Side-chain substitutions in a minibinder against a STAS domain-containing protein

The target is a STAS domain-containing protein from Herbidospora.

Target sequence: METAPFLIEIENPEPGTTRLTLSGDFDYTTSGDLAAMTPTLVSHGLMMLEVDLTGVTFIDSSGLATLIHLYHAAEEHPAEMRFVGMTPYIAHLFEVTALDQVFNLPTSAA

Starting binder sequence: SNPLAGLPPEEQKRVFRRGVRMLRDLFEVLEVQLRGWSEETREAVREKRREFERYVRRVERLM

Backbone model:
Amino acid sequence: METAPFLIEIENPEPGTTRLTLSGDFDYTTSGDLAAMTPTLVSHGLMMLEVDLTGVTFIDSSGLATLIHLYHAAEEHPAEMRFVGMTPYIAHLFEVTALDQVFNLPTSAA
Amino acid sequence: SNPLAGLPPEEQKRVFRRGVRMLRDLFEVLEVQLRGWSEETREAVREKRREFERYVRRVERLM
């Protein structure tokens, strides 16, 4: 069986900013890895959490719940969280569920 | 356009039902995860859920 890796990459491009890059399938089998990292990601000094979903090929409700939990944790910290990349598939999913409004994303022209 | 149009009718129904189940699960998760958030945010999600359920009812009438 070929394994399609789910990868979590973390960068700190500048003080107070963390860039989180996800790739592969972000679902019930893989979302726990990110969920476990949330306390570390949202730690002292965080001001901006940038999330890049460009490499995410599939996401289910578990993955989305994990993103909501991460967003809430950042807000409580407090820190800003924003998405710096996503596929049209994910963008559409956010729109039809109002997650674009939950995450305070730039408004798509209606 | 219908992204399922290339499938046999029974496969179209199966894919549609799976998608409906996924979005229903998502809306249930959202309802839980957004407890304590602003009423504006929660209402926006509820409105999308109502739109989704109306769409599902329309499609199911054709099946």

All structures and binding outcomes here are computed predictions, and none comes from an experiment.

1. How would A44G with V45A change the starting binder's engagement with the target? Result: Predicted engagement is far weaker. In the binder's second helix, Ala44 grazes target Ala98 and Gln101, while Val45 grazes target Thr97, Ala98 and Val102. With both trimmed, the mutant has no reliable placement. Glycine may also loosen the helix, but the two effects cannot be separated. The starting binder remains the template, the best design so far, on which each mutant is built.

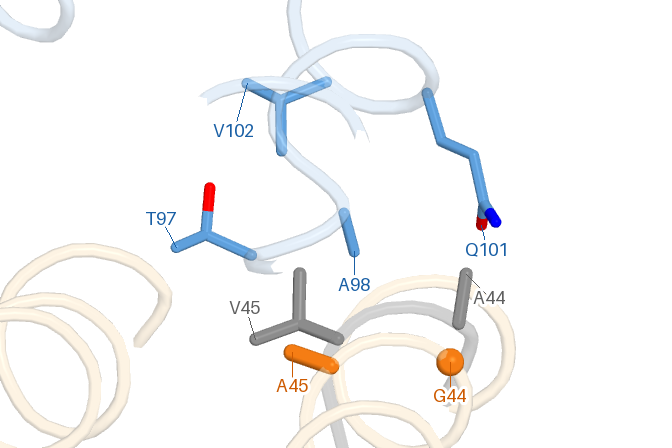
A44G and V45A near target Thr97, Ala98, Gln101 and Val102, with old side chains gray, new ones orange and target residues blue. Only one of the repeated predictions is pictured each time, with dashes for its possible hydrogen bonds; the description keeps to bonds found in a majority of the models.

2. Does L26N with W37K hurt or help binding? Result: It is predicted to hurt badly. Leu26, in the binder's first helix, rests against target Ser61, Leu64 and Thr97, and Trp37, in the binder's loop, covers target Tyr71, His72 and Val102. No dependable complex emerges, plausibly because polar replacements suit these largely nonpolar contacts poorly.

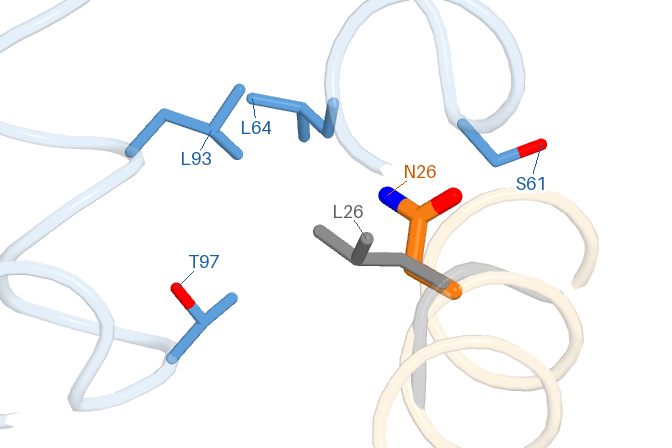
L26N, overlaid on the template's pose, with target Ser61, Leu64, Leu93 and Thr97.

3. Does the L34V mutant bind more tightly than the template? Result: No, it is predicted to bind less tightly. Leu34 reaches from the binder's first helix to target Val102. Valine may be too short to span that gap, though the mutant's position is too uncertain to tell.

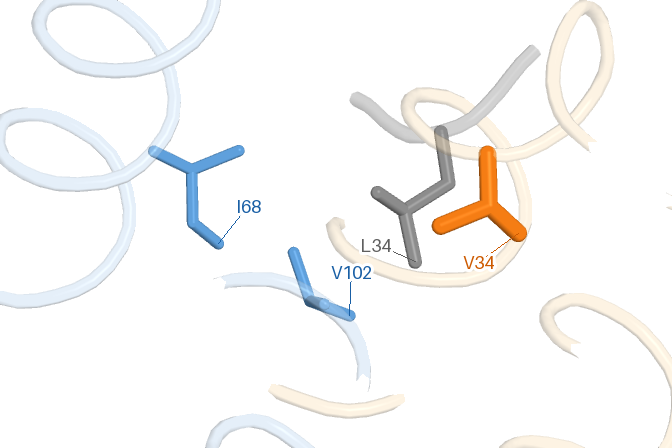
L34V beside target Ile68 and Val102.

4. What does Q33V do to the strength of the complex? Result: It strengthens the modelled complex. Gln33, in the binder's first helix, touches target Ala65 and Ile68, whereas valine leans mainly on Ile68. No contact is added, so the benefit may come from setting a compact nonpolar group against a nonpolar surface. Q33V joins the template.

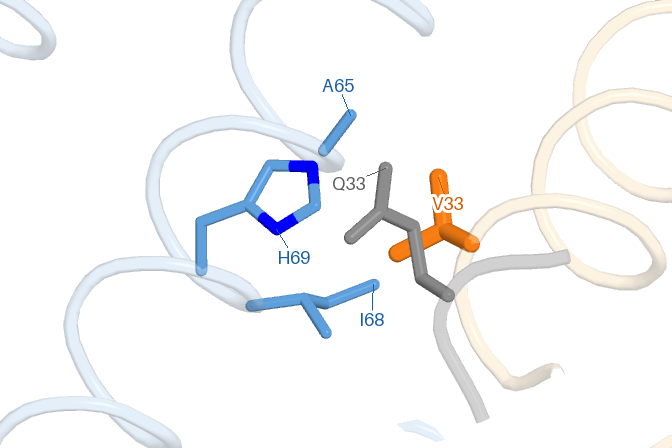
Q33V beside target Ala65, Ile68 and His69.

5. How would L30F with W37V change engagement? Result: It is expected to weaken engagement sharply. Binder Leu30, in the first helix, meets target Thr97 and Leu99, and binder Trp37 spans target Ile68, Tyr71, His72 and Val102. The mutant finds no convincing fit. Crowding by phenylalanine, loss of the broad tryptophan ring, or both could be responsible.

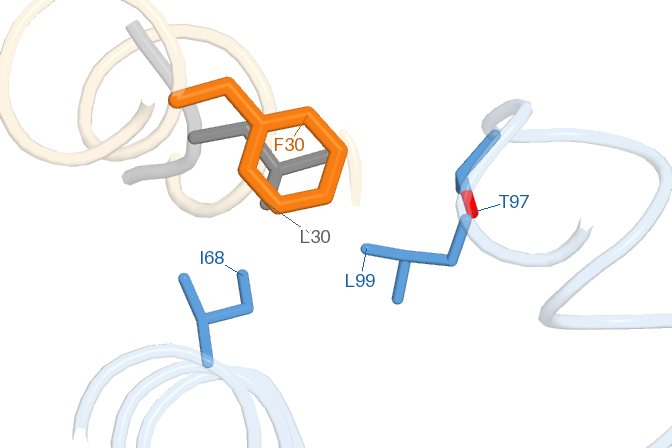
L30F beside target Ile68, Thr97 and Leu99.

6. Does L23K with L34F hurt or help binding? Result: It hurts predicted binding. Leu23, in the binder's first helix, brushes target Leu93, Val96 and Thr97, but lysine keeps no consistent contact. Binder Phe34 adds target Ile68 and Leu99 to leucine's Val102 contact. Elsewhere, binder Lys48 gains a hydrogen bond to the target's Glu95 backbone, while binder Leu26 and Trp37 lose target Leu93 and Tyr71, respectively. The losses may outweigh the gains, but neither substitution can be singled out.

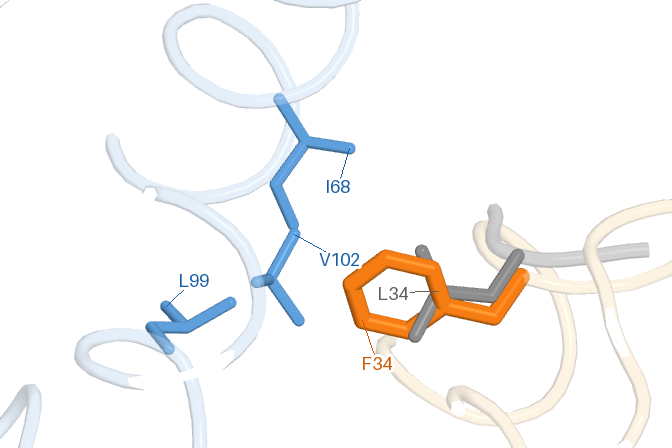
L34F beside target Ile68, Leu99 and Val102.

7. Does the V45Y mutant bind more tightly than the template? Result: No, predicted binding is much looser. Binder Val45 only skims target Thr97, Ala98 and Val102, yet with tyrosine there is no trustworthy bound arrangement. Light contact need not mean there is room for an aromatic ring.

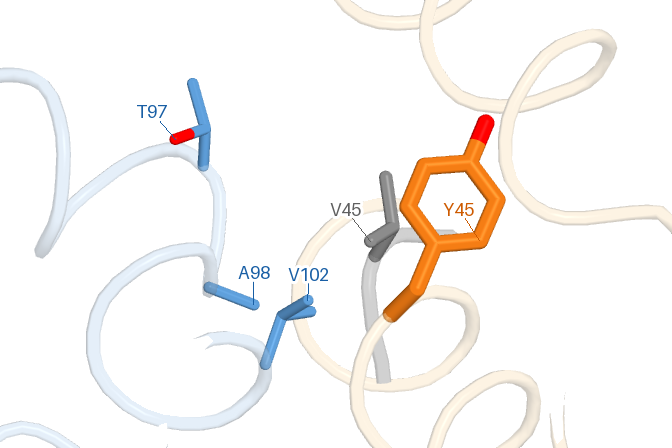
V45Y beside target Thr97, Ala98 and Val102.

8. What does M22V with V33W do to the strength of the complex? Result: It greatly weakens the computed complex. In the binder's first helix, Met22 just reaches target Leu93, and Val33 sits against target Ile68. The mutant cannot be placed reliably. Tryptophan may be too bulky at 33, although the shorter side chain at 22 could also contribute.

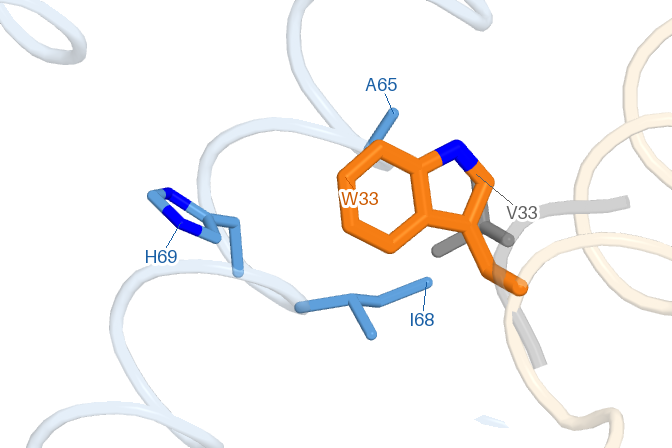
V33W beside target Ala65, Ile68 and His69.

9. How would K48E change engagement? Result: Predicted engagement falls steeply. Lys48, in the binder's second helix, lies along target Val96, Thr97 and Ala98, and glutamate leaves no well-defined complex. Target Glu95 and Asp100 flank this stretch, so charge repulsion is a reasonable explanation.

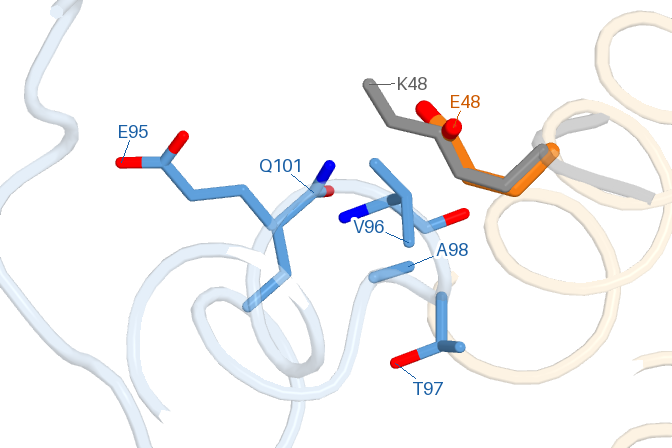
K48E, overlaid on the template's pose, with target Glu95, Val96, Thr97, Ala98 and Gln101.

10. Does V33M hurt or help binding? Result: It is predicted to hurt. Methionine keeps valine's contact with target Ile68 and extends to Ala65 and His69, but binder Leu26 loses target Leu93. Together with the glutamine comparison, this suggests that a short side chain seats the helix better than a long, flexible one.

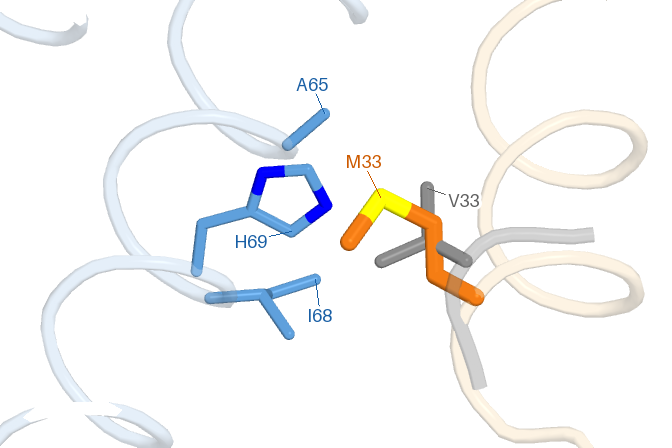
V33M beside target Ala65, Ile68 and His69.

11. Does the F27M mutant bind more tightly than the template? Result: No, it is expected to bind far less tightly. Both side chains reach from the binder's first helix to target Thr97. Binder Leu23 gains target Val96, while binder Leu26 loses target Thr97. These modest shifts do not explain so large a drop.

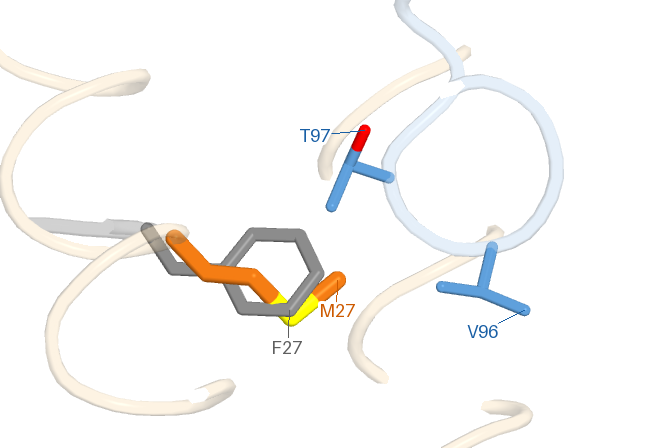
F27M beside target Val96 and Thr97.

12. What does K48R do to the strength of the complex? Result: It weakens the modelled complex. On the target, arginine keeps Thr97 and Ala98, gives up Val96, and adds a hydrogen bond to the Glu95 backbone and a salt bridge to Asp100. Binder Val45 also settles against target Ala98. The new polar bonds compete with water and may not repay the loss of lysine's fit.

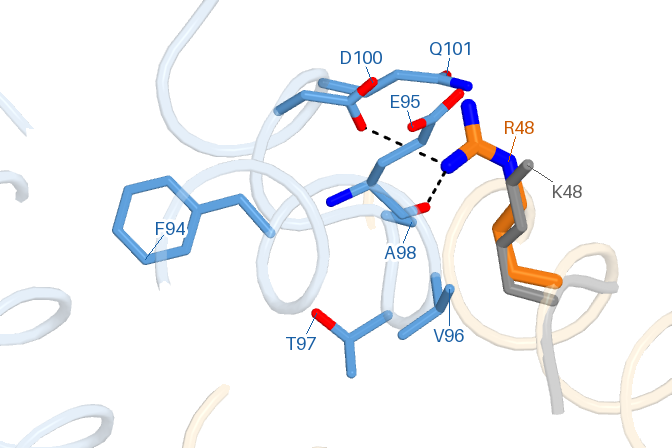
K48R with target residues including Glu95, Val96, Thr97, Ala98 and Asp100.

13. How would M22Y change engagement? Result: It strengthens predicted engagement. Where binder Met22 only grazes target Leu93, tyrosine lies against target Phe58 and hydrogen-bonds to target Tyr89 and the Ile59 backbone. A rigid ring with a polar tip seems to suit this mixed surface. Binder Leu26 also trades target Thr97 for Asp60, and binder Leu34 gains target Ile68. M22Y joins Q33V in the template.

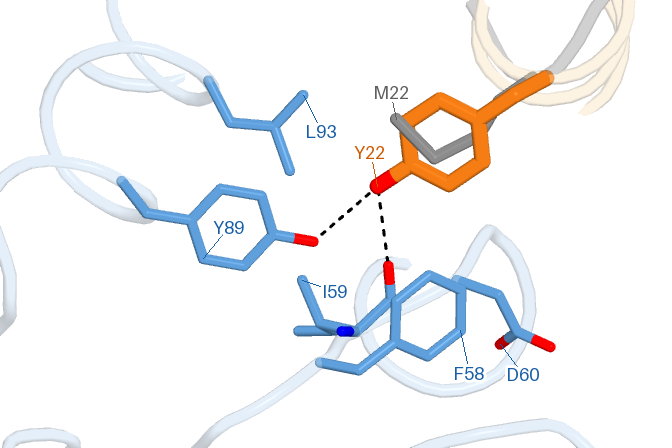
M22Y beside target Phe58, Ile59, Asp60, Tyr89 and Leu93.

14. Does F27L hurt or help binding? Result: It hurts computed binding. Leucine retains the contact with target Thr97, binder Leu23 gains target Val96, and binder Lys48 hydrogen-bonds to the target's Glu95 backbone. The contacts do not account for the decline. Since methionine also fares worse, the ring's shape may matter.

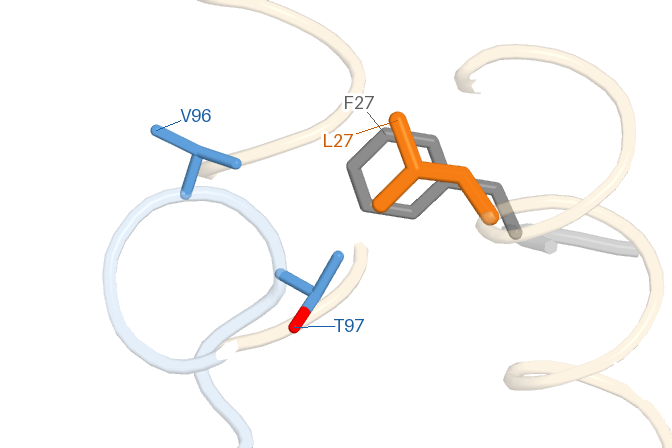
F27L beside target Val96 and Thr97.

15. Does the W37M mutant bind more tightly than the template? Result: No, predicted binding is looser. Methionine in the binder's loop keeps target His72 and Val102 but loses Ile68 and Tyr71. A narrow chain probably cannot cover the surface that tryptophan's fused rings do.

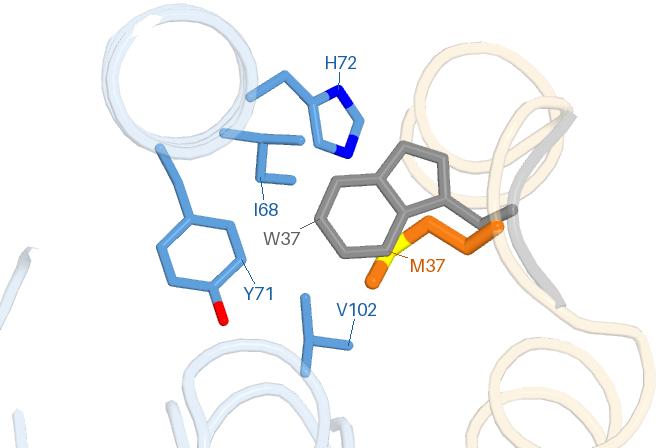
W37M beside target Ile68, Tyr71, His72 and Val102.

16. What does W37H do to the strength of the complex? Result: It is predicted to weaken it. Binder His37 loses target Tyr71 and only brushes Ile68, His72 and Val102. Aromatic character alone appears insufficient when the ring is smaller and more polar.

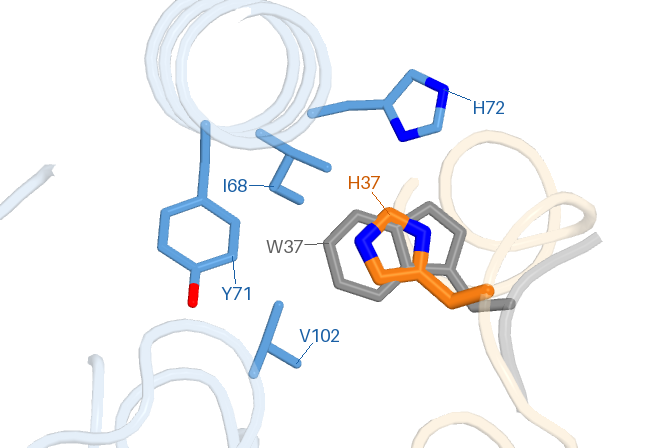
W37H beside target Ile68, Tyr71, His72 and Val102.

17. How would L26E change engagement? Result: Modelled engagement is much weaker. Glutamate stays against target Asp60 and Ser61 and hydrogen-bonds to the Ser61 backbone, but gives up leucine's contacts with target Leu64 and Leu93. That bond likely cannot offset losing nonpolar packing and putting a negative charge beside an aspartate.

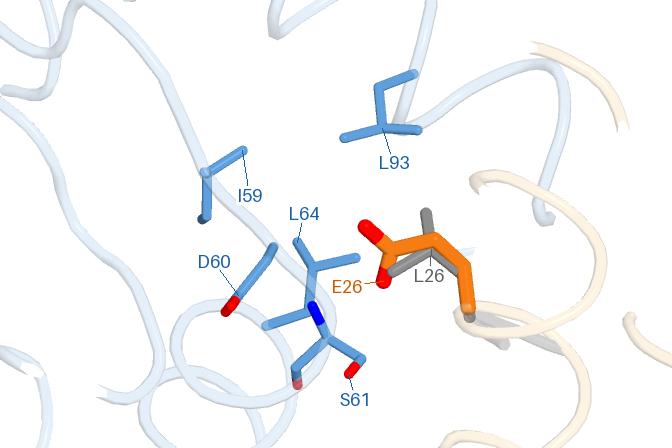
L26E beside target Ile59, Asp60, Ser61, Leu64 and Leu93.

18. Does L26I with T41I hurt or help binding? Result: It is predicted to help. Binder Ile26 keeps target Ser61, Leu64 and Leu93 while leaving Asp60. In the binder's second helix, Thr41 hardly reaches target Val102, whereas Ile41 presses against both Gln101 and Val102. Binder Leu30 and Val33 lose target Thr97 and Ala65, respectively. Better nonpolar fit at either substituted site could explain the gain, as neither is tried alone. Both substitutions enter the template.

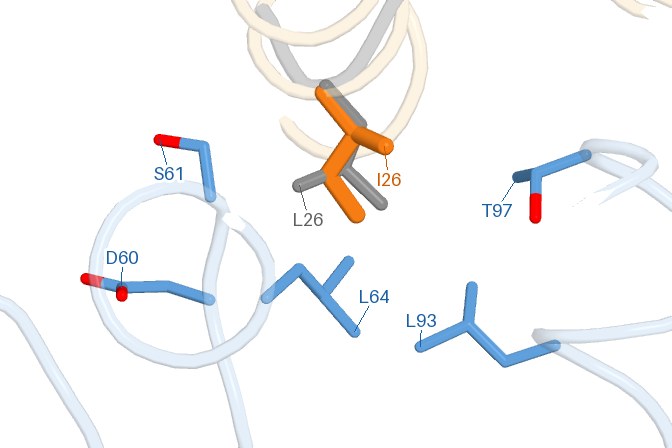
L26I beside target Asp60, Ser61, Leu64, Leu93 and Thr97.

19. Does the mutant with Y22M and F27M bind more tightly than the template? Result: No, it is predicted to bind far less tightly. Binder Met22 keeps target Phe58 but lacks tyrosine's hydrogen bonds, and binder Met27 still meets target Thr97. Binder Leu30 regains target Thr97, while binder Ile26 loses target Leu93. Each methionine is the poorer choice in an earlier single comparison, so both probably contribute. The template is unchanged.

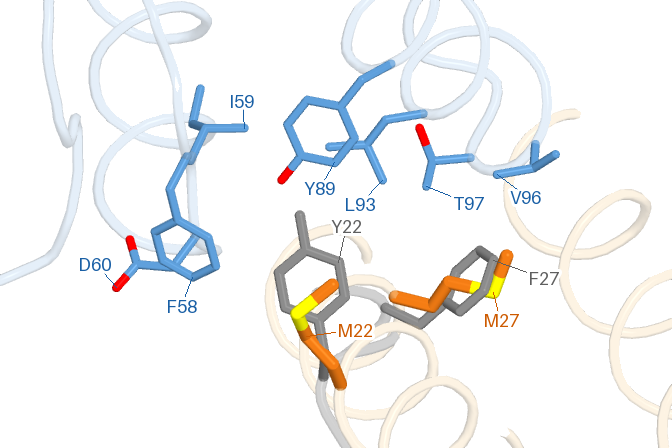
Y22M and F27M with target residues including Phe58, Ile59, Tyr89, Leu93 and Thr97.

The best design overall is mutant 18, which carries M22Y, L26I, Q33V and T41I. It has a confidently modelled interface and is predicted to bind far better than the starting binder.

Final binder sequence: SNPLAGLPPEEQKRVFRRGVRYLRDIFEVLEVVLRGWSEEIREAVREKRREFERYVRRVERLM

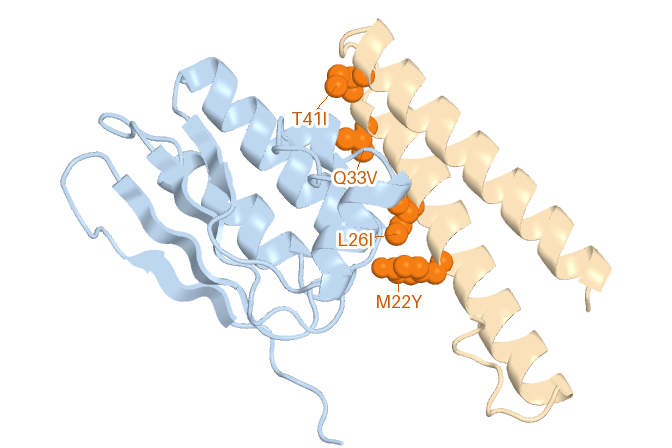
The whole final complex, with the target pale blue, the binder pale orange and the side chains that differ from the start as orange spheres.

The predictions favor a largely nonpolar face on the binder's first helix. It places Ile26 against target Ser61, Leu64 and Leu93, Phe27 against target Thr97, Val29 against target Ser61, and Leu30 against target Leu99. A compact Val33 meets target Ile68, and the longer Leu34 bridges target Ile68 and Val102. Hydrogen bonds come from binder Tyr22, to target Tyr89 and the Ile59 backbone, and from binder Asp25, to target Ser61.

Beyond that helix, the favored binder has a broad tryptophan at 37 over target Ile68, Tyr71, His72 and Val102, isoleucine at 41 against target Gln101 and Val102, and lysine at 48 along target Val96 to Ala98. The isoleucines at 26 and 41 are supported only as a pair.

On the binder, the predictions disfavor negative charge at 26 or 48, methionine or leucine at 27, long side chains at 33, smaller ones at 34 or 37, tyrosine at 45, and trimming 44 and 45 together. As Met33 and Arg48 show, extra contacts alone do not ensure tighter predicted binding.